# Side-chain recognition of a DinB superfamily protein by a minibinder

The target is a DinB superfamily protein from Gemmatimonadota.

Target sequence: MHRSSQDHNQRELRALSREIQAYPSDEALWQVVPGATNAGGTLALHLAGNIQHYIGAKLGGSNYKRDRPAEFARRGVSRSEVVAEVTKAMAAVEATLLVLSTEQLEADFPEAVGGRIIRTDEFLVHLATHLAWHLGQMDYHRRAVTGEPGKIGAVPVTELSTARPA

Starting minibinder: MTADEIIEKAKEKYAEYEASRAANGPDSEESKKLRKEFDALAEELREKMKEYLKENGFDGEISENELYQIIFNIGKDKYLAEYREANQ

Computed backbone of the complex, before any changes:
Amino acid sequence: MHRSSQDHNQRELRALSREIQAYPSDEALWQVVPGATNAGGTLALHLAGNIQHYIGAKLGGSNYKRDRPAEFARRGVSRSEVVAEVTKAMAAVEATLLVLSTEQLEADFPEAVGGRIIRTDEFLVHLATHLAWHLGQMDYHRRAVTGEPGKIGAVPVTELSTARPA
Amino acid sequence: MTADEIIEKAKEKYAEYEASRAANGPDSEESKKLRKEFDALAEELREKMKEYLKENGFDGEISENELYQIIFNIGKDKYLAEYREANQ
């Protein structure tokens, strides 16, 4: 597993920050929408906590203490406060990338996930796709709340570290 | 207790925990007691939900995320309906 895969978690977190800031108000982030299990604010707090725990604490050795129920219970957190939490997750990813070894990547992830033992490199890919999946849910939550198609897109190929003009 | 009764007690207990954490800090004896009580209710709900799944022929696990979604977001009935649809 390559540094470019770990960089992708960072790219998705930047996209998450853009999605949050595209909401028209703090209240909109928490609006209940028919057919949606979670509002955008819940998804964002869950993703920030998820990354700070698995990448920051478990791989990077940070002292972050996850409160998983809070991710689903909290309501009415301002967009700026939610962005600040995502920024902490981005900092955790960056700090972890500075110290992450090839040996760690090829080893089992140090904590069972869903009762399973998983190789670290595969789990990091899962975390990036988990981010992307919830970003898609947030994008459509925002569109449902606003009634507008919006202009926020997925992580573009131009942000990939090996991308260059054909 | 029914799953709905457990959910309501768990929500109430978590609100008490949040208030205590804000007033006394997360490491106070009151906060630790309230968190243990919430965790016990959440585990009781997990077991009750697994019973409902087993009664319907599913040998499913309830993840921590699913458990908190049941408690704080969608409740028992919506979760079971979504589970059955996804596993047809």

All structures and binding effects described here are inferred by computation, not observed in experiments.

## Helix 3 and the target's arginines

The first mutant, E64D/N65D, alters the binder's third helix, where E64 forms a salt bridge with target R68, and N65 hydrogen-bonds to that arginine and rests against target F72. It is expected to be a stronger binder than the start and becomes the running best. The salt bridge passes to D65, while D64 still touches the arginine. Position 65 may be the better place for the charge.

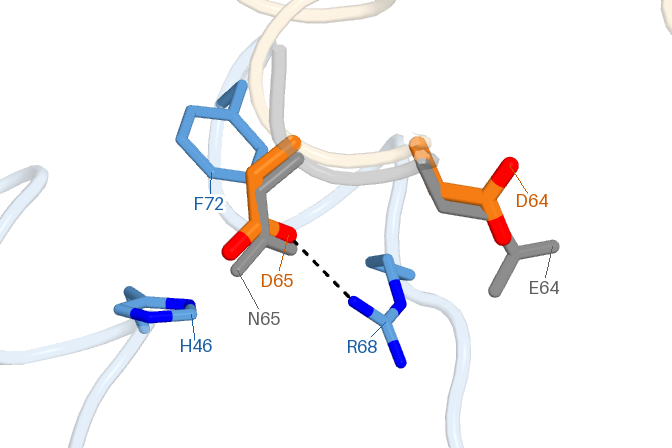
E64D and N65D beside target H46, R68 and F72, with old side chains gray, new ones orange and target residues blue. The close-ups each come from a single predicted structure, whose polar contacts are dashed; the text follows the consensus of the predictions, so the two can differ.

R35H/D64Q/Y68I/N73W replaces R35, paired with target D67; D64, against target R68; Y68, covering target R68, P69 and F72; and N73, hydrogen-bonded to target N38 and R75. This is a far poorer predicted binder, with no reliable placement. Isoleucine probably cannot cover the tyrosine's patch, and tryptophan may crowd a polar site.

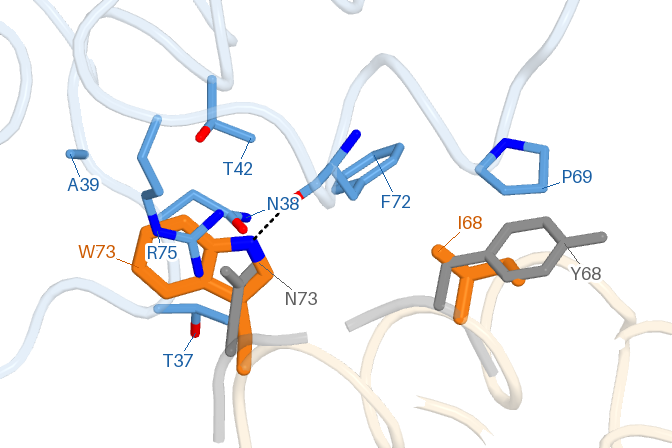
N73W and Y68I near target N38, P69, F72 and R75.

R21I/D65E/N73S changes the binder's R21 and D65, which form salt bridges with target D67 and R68 respectively, and the hydrogen-bonding N73. The mutant is expected to be a weaker binder. I21 loses contact, S73 only grazes the target, and E65 lies against target H46 and F72. D64 takes over the bridge to target R68, apparently without making up for the losses.

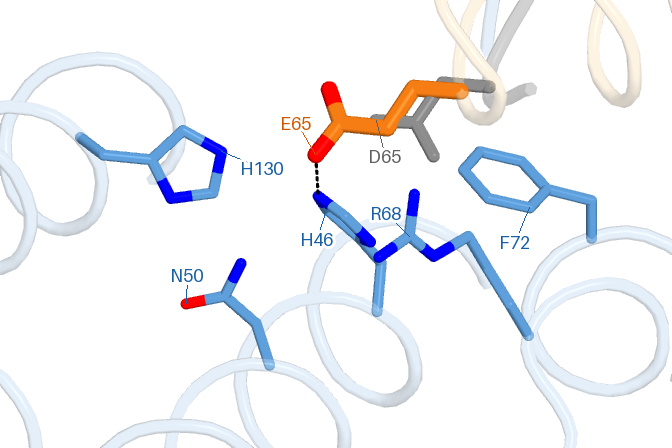
D65E among target H46, R68 and F72.

R21H/D65N/F72M/N73D alters the same three positions plus binder F72, which packs against target P69, F72 and A73. A much weaker binder is expected, and no dependable pose emerges. Giving up charged partners and an aromatic ring together may remove too much.

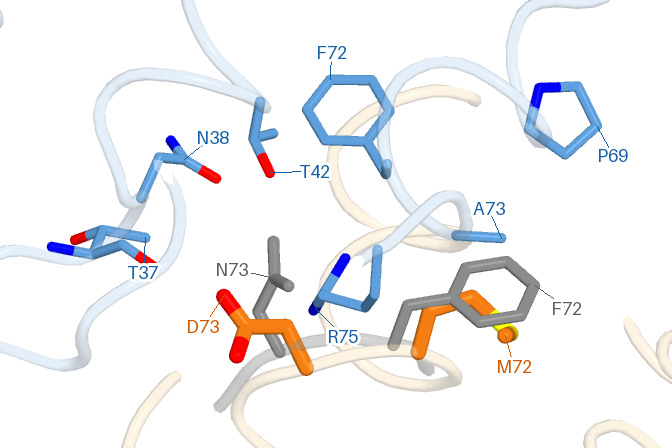
N73D and F72M, laid onto the earlier pose, near target N38, F72, A73 and R75.

## Around the target's P69 and F72

In Y14M/D65H/F72I/I74T, binder D65 and F72 change along with I74, which touches target T37, and Y14 of helix 1, which hydrogen-bonds to target D67 and the A70 backbone and covers target P69, A70 and A73. The result is a far poorer predicted binder. It is modelled in a different pose, with H65 near target G60 and T96 and I72 against target A91, E94 and A95. This likely reflects loss of the original fit more than a useful alternative site.

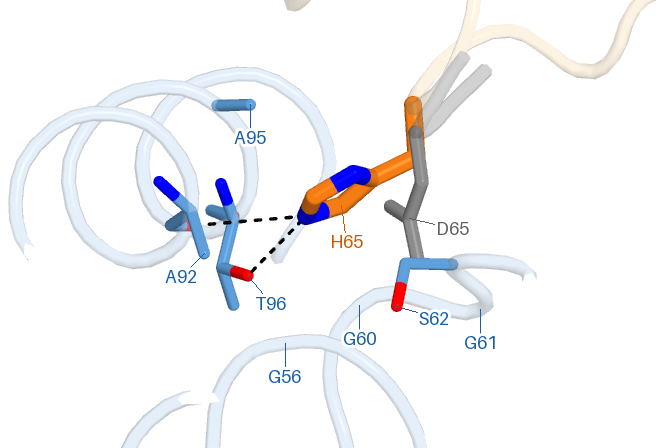
D65H near target G60, S62, A92 and T96, with the old binder laid onto the new pose.

D65I/Q69Y exchanges the aspartate paired with target R68 and the glutamine lying against target T37 and F72. It is expected to be a much weaker binder, and its position is uncertain. Isoleucine cannot pair with arginine, and tyrosine may be too bulky at 69.

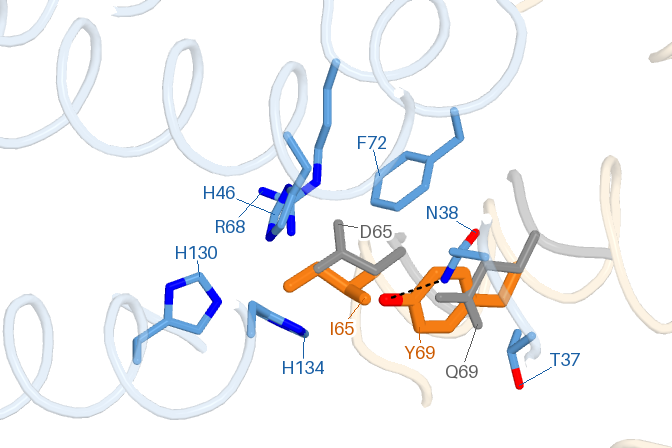
Q69Y and D65I near target T37, N38, R68 and F72.

D65R/Q69S/N73L revisits both positions and adds N73, the partner of target N38 and R75. This mutant is a far poorer predicted binder, without a credible pose. R65 would bring a like charge toward target R68, and leucine has no side-chain hydrogen bonds to offer.

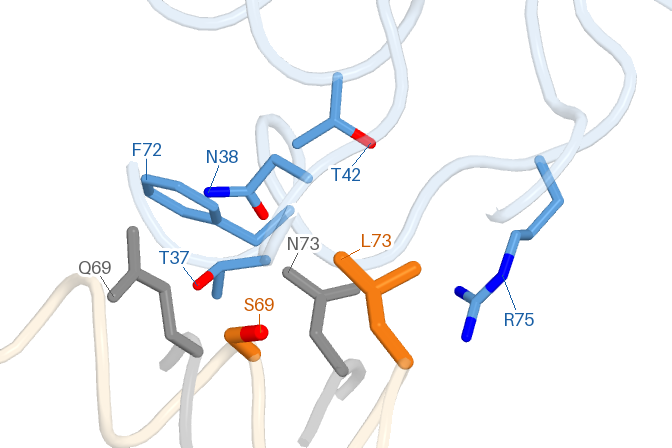
N73L and Q69S near target T37, N38, F72 and R75.

Y14F/Y68E/I74A removes the hydroxyl that bonds to target D67 and A70, the ring over target R68, P69 and F72, and most of the side chain touching target T37. The expectation is a much weaker binder, with no settled placement. A carboxylate against proline and phenylalanine is a plausible cause, though no mutation is isolated.

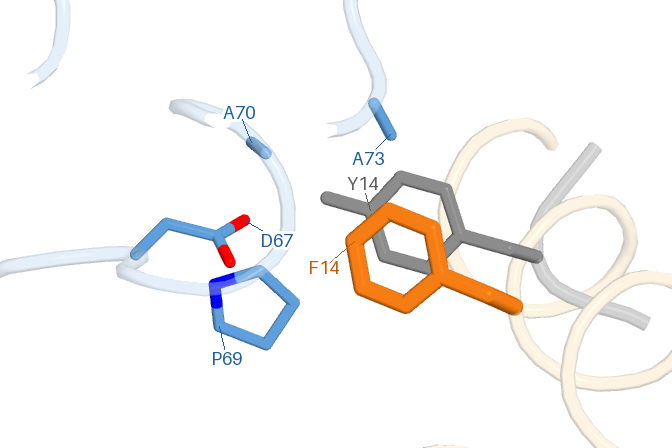
Y14F beside target D67, P69, A70 and A73.

D65E/F72Y lengthens the acid paired with target R68 and adds a hydroxyl to the ring on target P69, F72 and A73. Conservative as both mutations are, they give a far poorer predicted binder. E65 again makes no salt bridge and Y72 loses target P69, although Q69 gains a hydrogen bond to target N38. Exact length and shape seem to matter here.

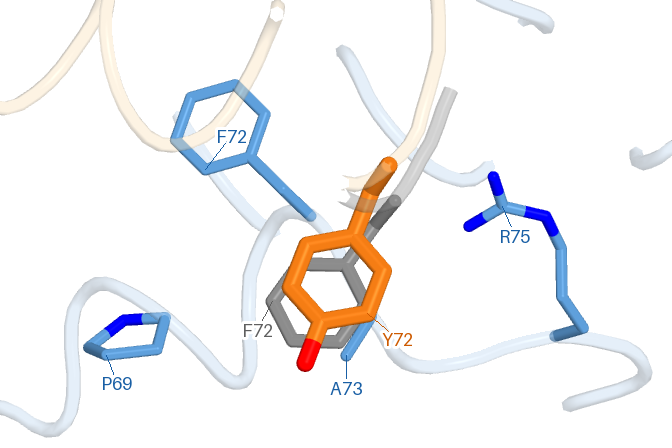
F72Y beside target P69, F72, A73 and R75.

## Helices 1 and 2 and the target's D67

Y17L/E18Q/D64Q/I74V involves Y17, which brushes target D67; E18, which has no steady partner; and D64 and I74, which touch target R68 and T37 respectively. It is expected to be a weaker binder. Q64 and V74 keep those contacts and D65 gains a hydrogen bond to target H46, but binder R35 loses its bridge to target D67. These shifts do not clearly explain the decline.

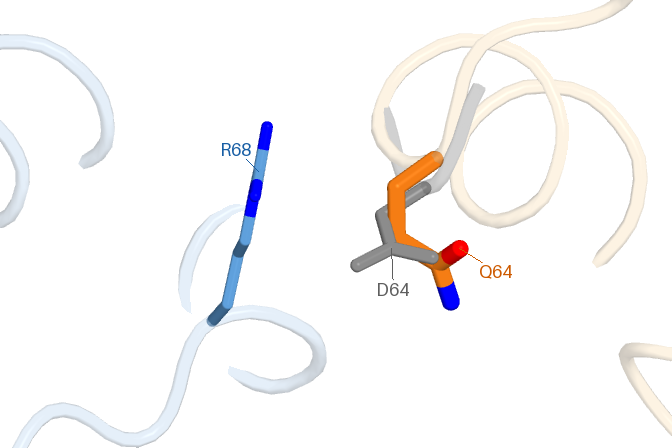
D64Q beside target R68.

Y14A/F72L replaces two binder rings that both meet target P69 and A73. The mutant is a far poorer predicted binder and finds no convincing pose. The smaller side chains probably leave this nonpolar patch poorly covered.

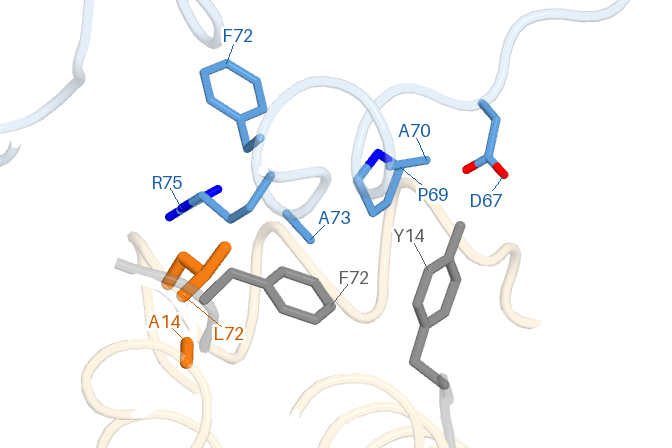
F72L and Y14A near target D67, P69, F72 and A73.

Y14F/G60A/Q69N changes the tyrosine bonded to target D67 and A70, a loop glycine without target contacts, and the glutamine against target T37 and F72. A stronger binder is expected, and it becomes the running best. F14 keeps the packing without the hydrogen bonds, suggesting that the ring is what matters. N69 hydrogen-bonds to target N38 in place of N73. Binder E18 pairs with target R74, though binder R21 also nears that positive charge. No single mutation can take the credit.

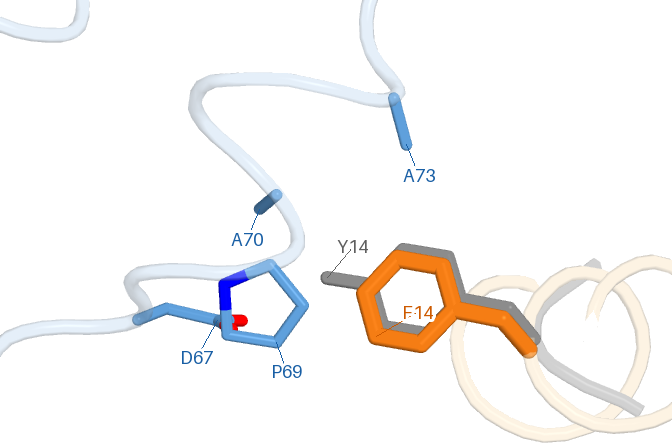
Y14F against target D67, P69, A70 and A73.

F14Y/E18Q/R35E restores the hydroxyl to the ring on target P69, A70 and A73, neutralizes the partner of target R74, and reverses the charge paired with target D67. This is a poorer predicted binder. Y14 regains its hydrogen bonds but loses target A73, Q18 bonds to target D67, and E35 makes no steady contact. Both original salt bridges go, though binder D27 and D64 form others with target K65 and R68. An acid near target D67 may be unfavorable.

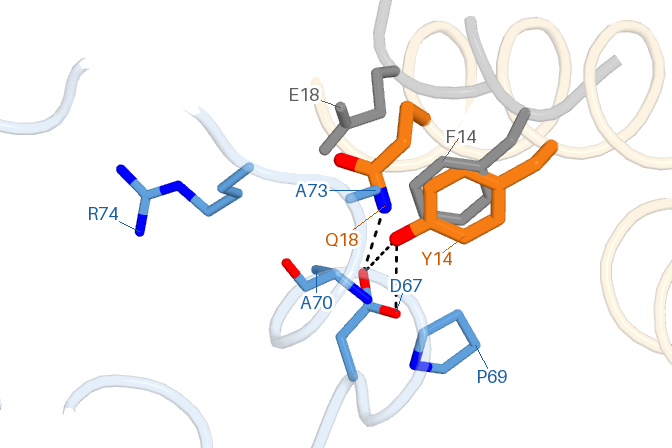
F14Y and E18Q near target D67, P69, A73 and R74.

A3I/R35K alters A3, which has no target contact, and R35, paired with target D67. It is expected to be about as strong a binder as the running best, which stays. Neither new residue engages the target, while R21 packs against target D67, and D27 and D64 pair with target K65 and R68. The R35 bridge thus appears replaceable.

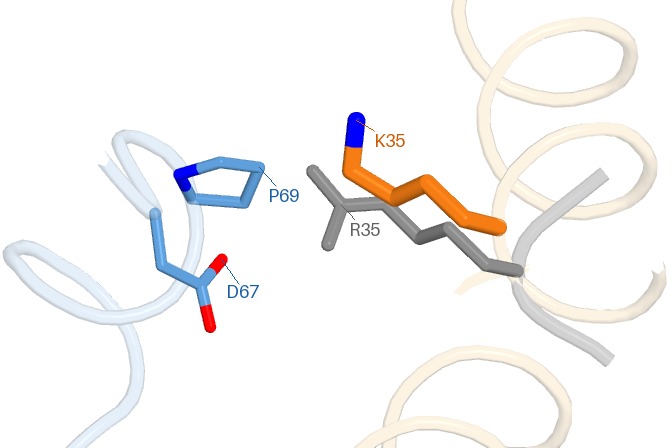
R35K near target D67 and P69.

## The target's T37 loop and the neighboring helix 3 contacts

A3I/R35K/E82R/Y83V combines those mutations with two in helix 4, where E82 grazes target T37 and Y83 has no steady contact. The combination is a better predicted binder and becomes the running best. R82 hydrogen-bonds to target T37, while binder R21 and P26 reach target K65. Because A3I/R35K alone changes little, the gain likely comes from the helix 4 pair, perhaps through arginine's long reach.

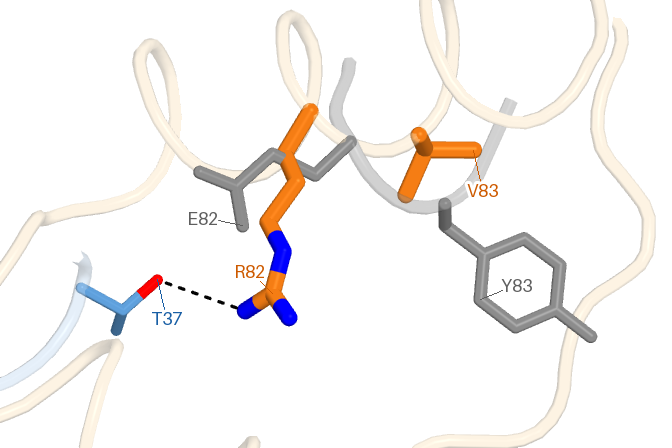
E82R and Y83V near target T37.

E18A/D65E/N69R replaces E18, now close to the like-charged target D67; D65, paired with target R68; and N69, bonded to target N38. It is expected to be a much weaker binder, with no trustworthy pose. Any relief of repulsion is presumably outweighed by longer side chains at 65 and 69.

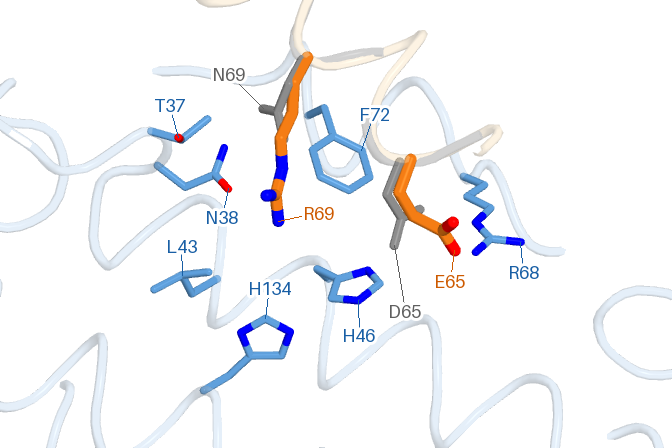
N69R and D65E, laid onto the earlier pose, near target N38, H46, R68 and F72.

E18Q/D65P/Y68R alters that same glutamate and aspartate, plus the tyrosine over target R68, P69 and F72. A far poorer predicted binder results, and its placement is unresolved. Proline may distort helix 3, and the new arginine would face target R68.

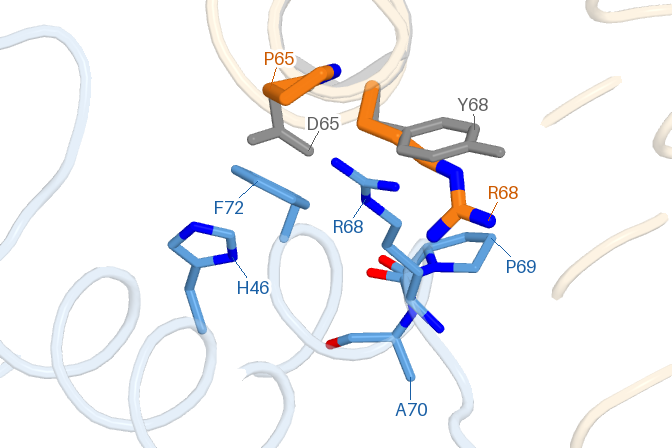
Y68R and D65P, laid onto the earlier pose, near target R68, P69 and F72.

R21Q/Y68V changes R21, which pairs with target D67 and bonds to the target's K65 backbone, together with the same tyrosine. The mutant is expected to be a much weaker binder and cannot be placed with confidence. Glutamine lacks the charge, and valine is probably too small to stand in for the ring.

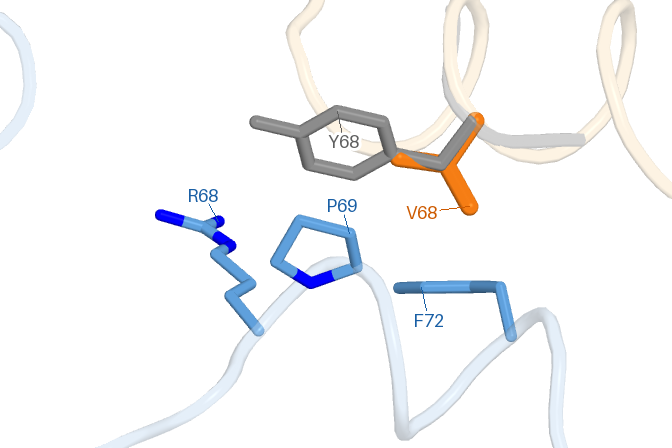
Y68V, laid onto the earlier pose, near target R68, P69 and F72.

## What the target favors

The best design overall carries A3I/Y14F/R35K/G60A/E64D/N65D/Q69N/E82R/Y83V. It is a far better predicted binder than the start, with a confidently modelled interface.

Final sequence: MTIDEIIEKAKEKFAEYEASRAANGPDSEESKKLKKEFDALAEELREKMKEYLKENGFDAEISDDELYNIIFNIGKDKYLARVREANQ

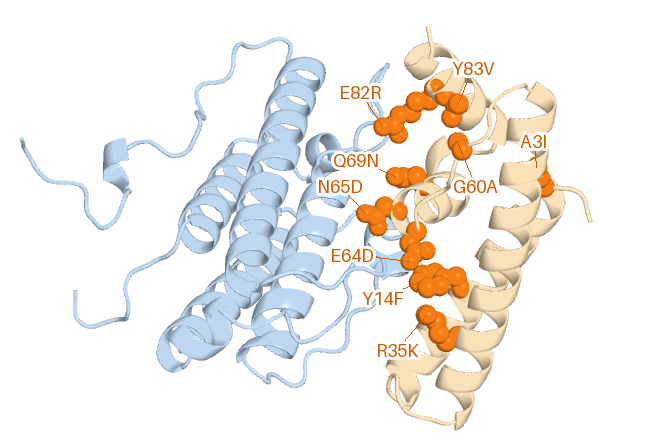
The final complex, with the target pale blue, the binder pale orange and side chains that differ from the start as orange spheres.

The predictions favor aromatic cover for target P69, F72 and A73, supplied by binder F14, F38, Y68 and F72. Around this patch they favor a short acid at binder position 65 for target R68, arginine at 21 for target D67, and asparagines at 69 and 73 for target N38 and R75. Binder I74 and R82 meet target T37, and binder D27 pairs with target K65. The hydroxyl at binder position 14 and the salt bridge from 35 appear dispensable.

The predictions disfavor replacing binder D65, even with glutamate, losing the rings at 14 and 68, altering binder F72, placing bulky residues at 69, and substituting R21 or N73. Since mutations always come in groups, these are recurring patterns rather than isolated effects.